# Tuning a minibinder against a bacterial HTH cro/C1-type domain-containing protein

Target sequence: MSSYQAYKKNVLKDPEIKAEYEALEPEFDIIQALIDARLQQHLTQKELSGRTGITQADISRIENGTRNPSLNMIKKLAKALNMQLKLEFIPVSAKNKN

Starting binder: SALDDIRELMDFIYARVPQSQKYDAVIFKKYLEKLYNEGEYRAAAENIEAMYSAMGEAFKKFSEEDRKEVERLYLKAYEAVKALAEAQ

All structures and binding outcomes here are computed predictions, not lab measurements.

## Tyr23 to Arg, Asp24 to Val, Ala50 to Leu

The binder's Tyr23 lies against target Tyr21, Leu24, Glu25 and Phe28, Asp24 bonds to target Tyr4 and Lys8, and Ala50 touches target Tyr7. Is the binder improved by Arg, Val and Leu in their places?

It appears so, and this becomes the current lead. Arg23 forms a salt bridge with target Glu25, Val24 keeps only its packing, and Leu50 stays on target Tyr7. The charge pair may help, but no change can take sole credit.

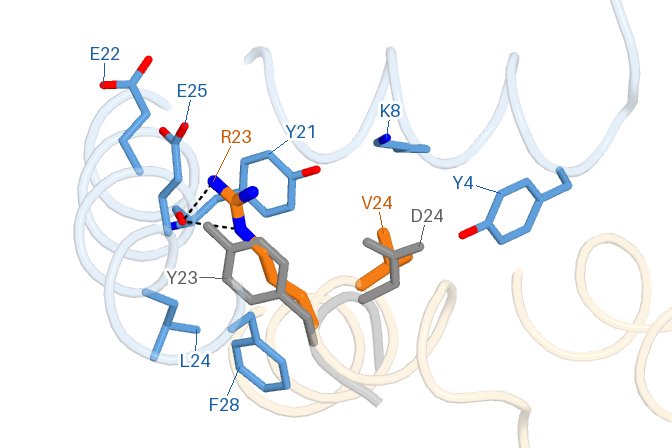
Tyr23 to Arg and Asp24 to Val near target Tyr4, Lys8 and Glu25, with old side chains gray, new ones orange and target residues blue. In every panel, a dashed line is a polar contact in that particular model; a bond that most other predictions lack is treated as absent in the text.

## Gln19 to Asn, Arg23 to Phe

Gln19 touches target Ile35, while Arg23 pairs with target Glu25. Can Asn19 with Phe23 be regarded as beneficial?

No, the pair is predicted to be detrimental. Asn19 keeps its contact, and Phe23 reaches target Leu24 but loses arginine's polar bonds. A rigid ring may suit position 23 poorly.

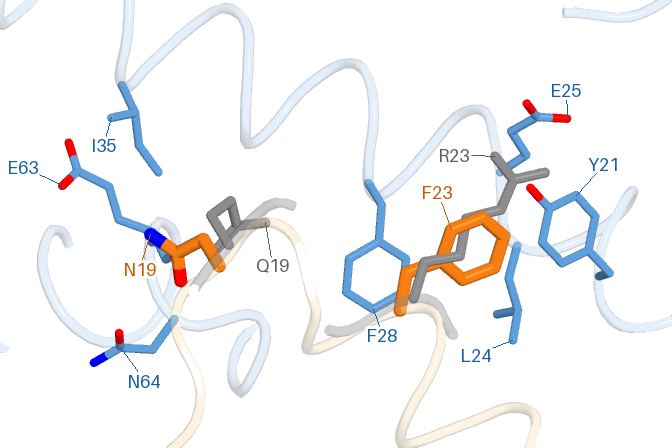
Gln19 to Asn and Arg23 to Phe near target Glu25, Phe28 and Ile35.

## Gln19 to Phe, Arg23 to His

At those same sites, beside target Ile35 and Glu25, do Phe19 and His23 reduce binding?

Yes, predicted binding falls. Phe19 spreads over target Phe28, Ile31 and Ile35, while His23 hydrogen-bonds to target Tyr21 but leaves Glu25. The loss at 23 may outweigh the added packing.

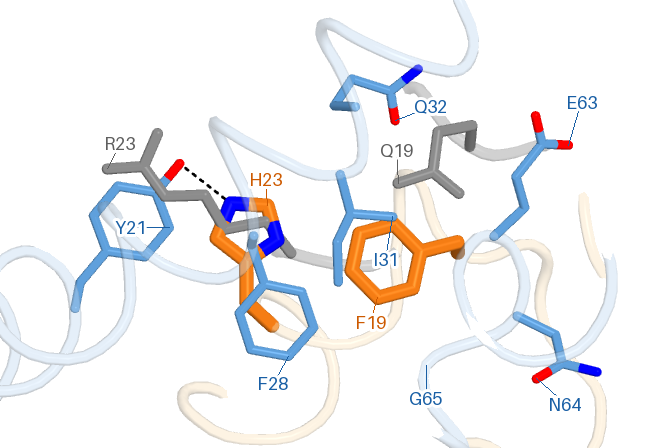
Gln19 to Phe and Arg23 to His near target Tyr21, Phe28 and Ile31.

## Tyr31 to Leu, Ala54 to Val

Tyr31 covers target Val11, Asp14 and Ile17, and Ala54 rests on target Tyr7. Does the variant with Leu31 and Val54 gain or lose affinity?

It loses a great deal of predicted affinity. Leu31 misses target Asp14, while Val54 adds target Ser3 and Tyr4. Either reduced coverage at 31 or crowding at 54 could be responsible.

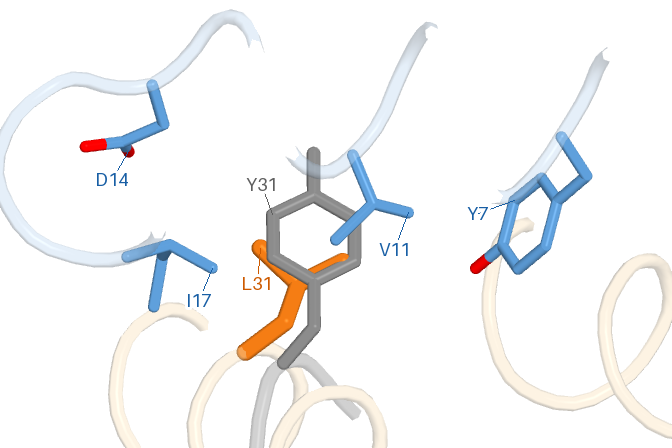
Tyr31 to Leu near target Val11, Asp14 and Ile17.

## Arg23 to His, Ala54 to Leu

Arg23 bridges to target Glu25, and Ala54 adjoins target Tyr7. Is the binder improved by His23 and Leu54?

It appears not; modelled binding worsens sharply. The salt bridge disappears, Leu54 reaches target Ser3 and Ala6, and the backbone of binder Asn47 loses its hydrogen bond to target Tyr7. Bulk at 54 may unsettle the fit around that tyrosine.

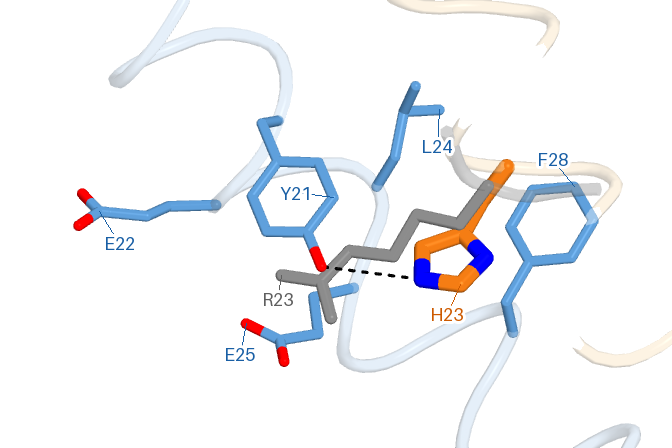
Arg23 to His near target Tyr21, Glu25 and Phe28.

## Asn47 to Ile

Asn47 hydrogen-bonds to target Tyr7 through both side chain and backbone. Is isoleucine beneficial here?

No, it is predicted to be highly detrimental. Ile47 loses both bonds and only grazes target Asn10. As the sole change, it suggests that asparagine's polar amide helps anchor the tyrosine, something a hydrocarbon cannot mimic.

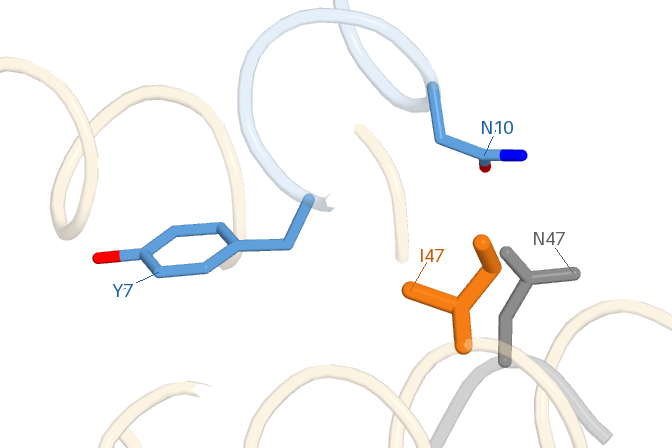
Asn47 to Ile near target Tyr7 and Asn10.

## Gln21 to Thr, Lys22 to Trp

Gln21 brushes target Tyr4, and Lys22 lies against target Phe28 and Asn64. Do Thr21 and Trp22 reduce binding?

Yes, computed binding drops. Thr21 remains peripheral, and Trp22 keeps target Phe28 but loses Asn64, which a flexible chain may reach more easily.

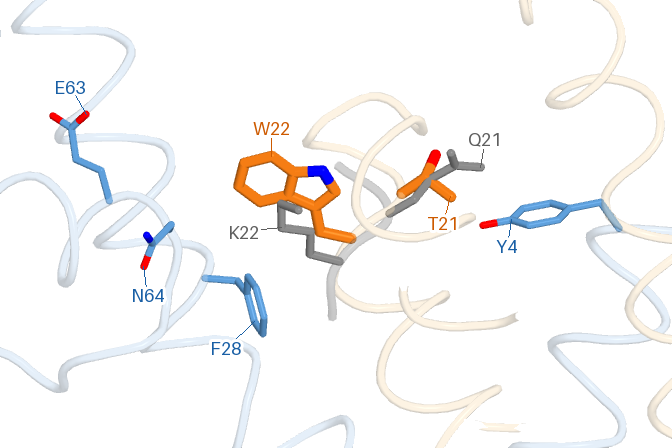
Gln21 to Thr and Lys22 to Trp near target Tyr4, Phe28 and Asn64.

## Val24 to Asp

Val24 sits against target Tyr4 and Lys8. Does restoring aspartate gain or lose affinity?

It gains predicted affinity, so Asp24 joins Arg23 and Leu50 in the current lead. It hydrogen-bonds to target Tyr4 and Tyr21 and forms a salt bridge with target Lys8. This site seems to prefer a polar group, and the first trial probably succeeds despite its valine.

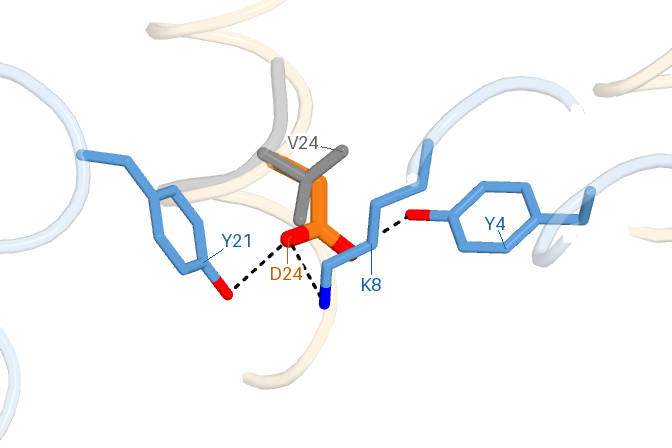
Val24 to Asp near target Tyr4, Lys8 and Tyr21.

## Leu50 to Ala

Leu50 leans on target Tyr7. Is the binder improved by returning to alanine?

It appears not; predicted binding hardly moves, and Leu50 stays. Ala50 touches the same ring, so the extra carbons seem dispensable.

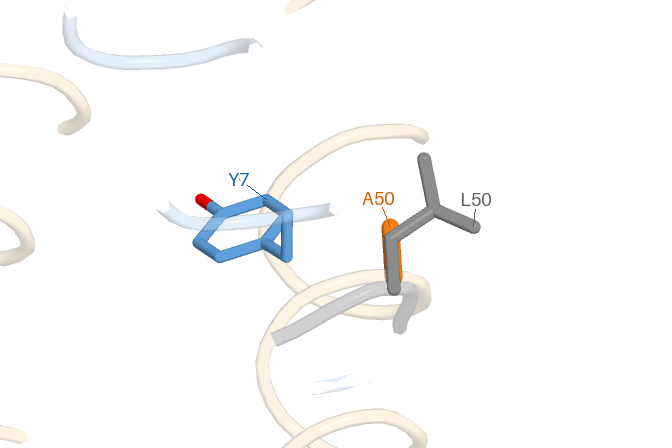
Leu50 to Ala beside target Tyr7.

## Gln19 to Ile, Lys22 to Arg, Ala54 to Leu

Gln19 meets target Ile35, Lys22 now only skims target Phe28 and Asn64, and Ala54 touches target Tyr7. Can Ile19, Arg22 and Leu54 be considered beneficial?

No, together they weaken modelled binding. Ile19 shifts to target Phe28 and Ile31, Arg22 bonds to the backbone of target Asn64, and Leu54 adds target Ser3 and Tyr4. These gains don't explain the decline, though bulk at 54 is again a suspect.

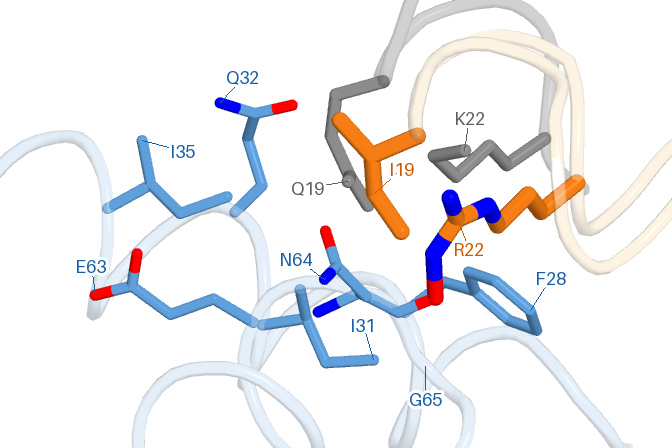
Gln19 to Ile and Lys22 to Arg near target Phe28, Ile31 and Asn64.

## Gln21 to Leu, Leu50 to Ala, Ser53 to Asn

Gln21 contacts target Tyr4, Leu50 meets target Tyr7, and Ser53 grazes target Ser3. Do Leu21, Ala50 and Asn53 reduce binding?

No, predicted binding holds, and the current lead is unchanged. Each replacement keeps the same partner, suggesting tolerant positions.

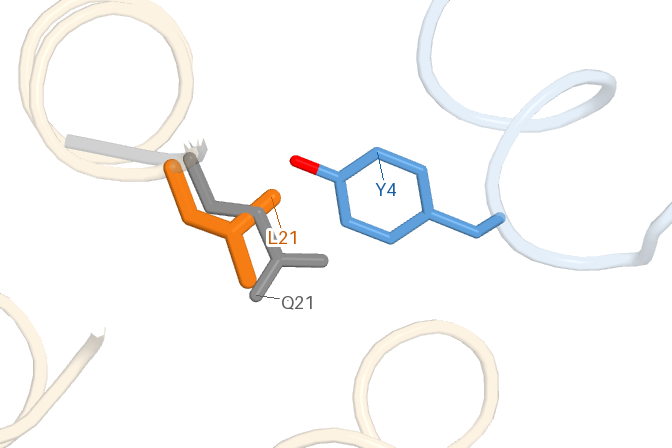
Gln21 to Leu beside target Tyr4.

## Gln19 to Arg, Lys30 to Ala

Gln19 touches target Ile35, and Lys30 forms a salt bridge with target Glu20. Is affinity gained or lost with Arg19 and Ala30?

A large loss is predicted. Arg19 adds target Ile31 and a hydrogen bond to target Gln32, but Ala30 gives up the bridge. That missing pair may be costly, as may a charge beside the target's isoleucines.

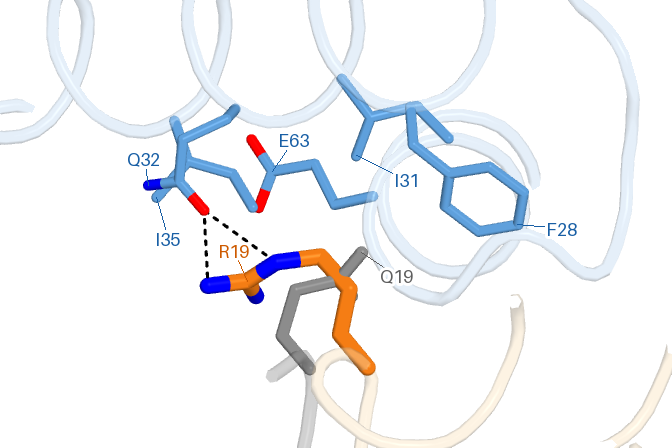
Gln19 to Arg near target Ile31, Gln32 and Ile35.

## Gln19 to Lys, Leu50 to Tyr

Gln19 and Leu50 rest on target Ile35 and Tyr7, respectively. Do Lys19 and Tyr50 improve the binder?

Apparently not; computed binding worsens. Lys19 leaves target Ile35 for Gln32 and a salt bridge with Asp36. Tyr50 stays on target Tyr7, which loses its bond to the side chain of binder Asn47. Either loss could outweigh the new bridge.

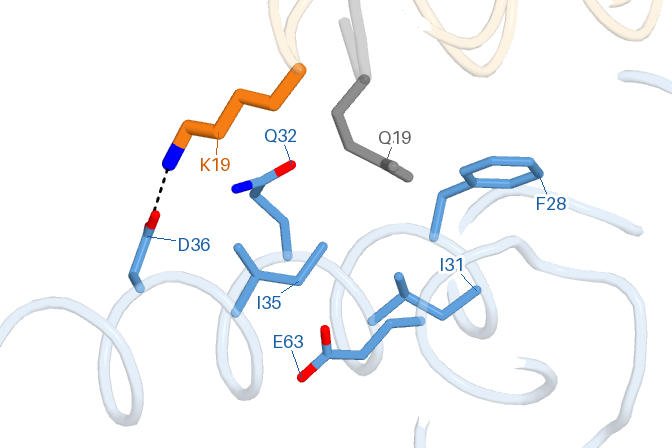
Gln19 to Lys near target Gln32, Ile35 and Asp36.

## Arg23 to Tyr, Phe28 to Leu

Arg23 pairs with target Glu25, while the binder's own Phe28 nestles among target Tyr4, Tyr7, Lys8 and Val11. Are Tyr23 and Leu28 beneficial?

No, they are expected to be strongly detrimental. Tyr23 recovers its starting contacts at the cost of the salt bridge, and Leu28 retains only target Tyr7 and Val11. Leucine probably underfills the space, though its effect isn't isolated.

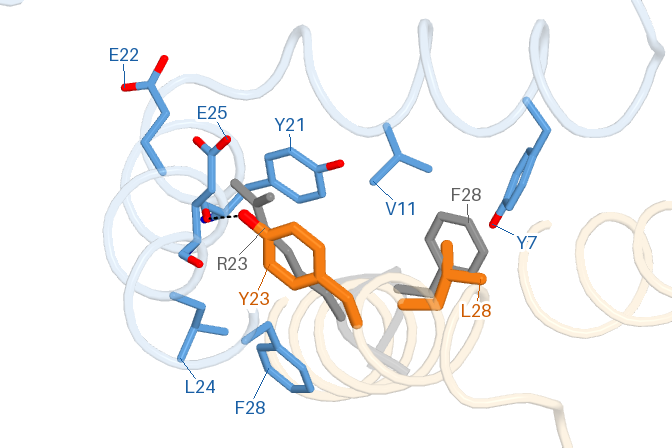
Arg23 to Tyr and Phe28 to Leu near target Tyr7, Val11, Tyr21 and Glu25.

## Asp24 to Thr, Lys34 to Met

Asp24 bonds to target Tyr4, Lys8 and Tyr21, and Lys34 bridges to target Asp14 and Glu16. Do Thr24 and Met34 reduce binding?

No, modelled binding holds, and the current lead stays. Both keep their packing but lose their polar bonds. Exposed salt bridges may be worth little here, and threonine's hydroxyl may suit the site better than valine's methyl.

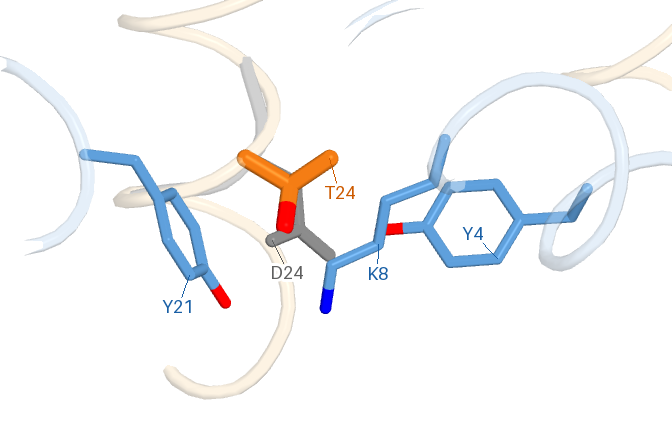
Asp24 to Thr near target Tyr4, Lys8 and Tyr21.

## Gln19 to Phe, Arg23 to Leu

Gln19 reaches only target Ile35, while Arg23 spans target Tyr21, Leu24, Glu25 and Phe28. Does the variant with Phe19 and Leu23 gain or lose affinity?

It gains predicted affinity and becomes the current lead. Phe19 covers target Phe28, Ile31, Gln32 and Ile35, and Leu23 preserves arginine's packing without its polar bonds. Burying this largely hydrophobic surface probably pays. Phe19 also appears in a losing design with His23 and Val24, so context seems to matter.

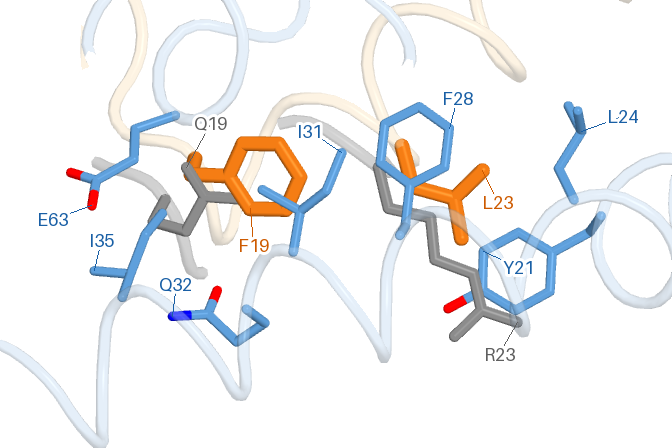
Gln19 to Phe and Arg23 to Leu near target Leu24, Phe28, Ile31 and Ile35.

## Lys22 to His, Ile27 to Trp

Lys22 touches target Asn64, and Ile27 fits against target Glu20 and Tyr21. Is the binder improved by His22 and Trp27?

It appears not; predicted binding is far worse. His22 merely brushes target Phe28. Trp27 reaches target Val11, Leu12, Ile17, Tyr21 and Leu24, but binder Phe28 loses target Lys8 and Val11, and binder Lys30 no longer lies against target Glu20. The large ring may displace its neighbors.

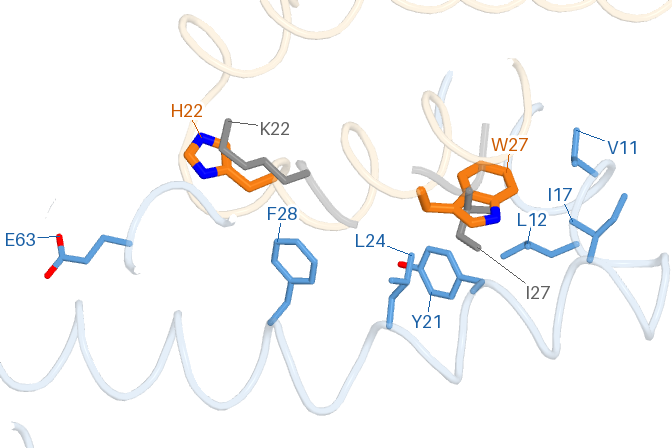
Lys22 to His and Ile27 to Trp near target Val11, Ile17, Tyr21 and Phe28.

## What this target wants from a binder

The best design overall: SALDDIRELMDFIYARVPFSQKLDAVIFKKYLEKLYNEGEYRAAAENIELMYSAMGEAFKKFSEEDRKEVERLYLKAYEAVKALAEAQ

It carries Gln19 to Phe, Tyr23 to Leu and Ala50 to Leu, and is predicted to bind far better than the start.

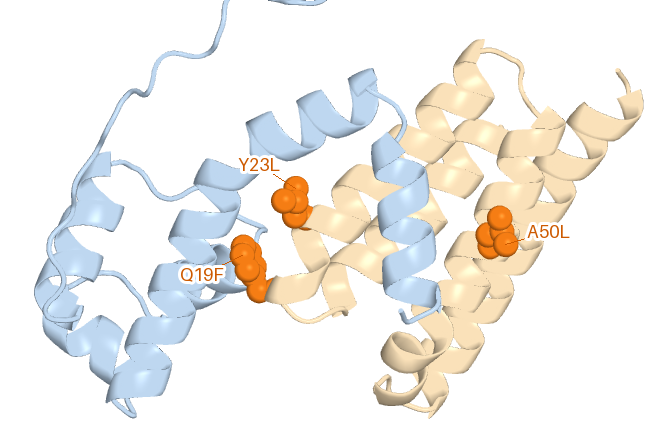
The final complex, with the target pale blue, the binder pale orange and side chains that differ from the start as orange spheres.

The binder's second helix carries most of the interface. There the predictions favor aromatic Phe19 together with aliphatic Leu23, covering the target's patch from Tyr21 to Ile35. They also favor keeping the binder's rings at 28 and 31, a medium hydrophobic residue at 27 and lysines at 22 and 30, although that evidence comes from combined changes. At binder position 24, aspartate beats valine, and threonine appears acceptable alongside Met34.

On the third helix, the predictions favor polar Asn47 bonded to target Tyr7 and a small residue at 54, while 50 accepts alanine or leucine. They disfavor designs with extra bulk at 27 or 54, a positive charge at 19 or a ring at 23, even when those designs make new contacts.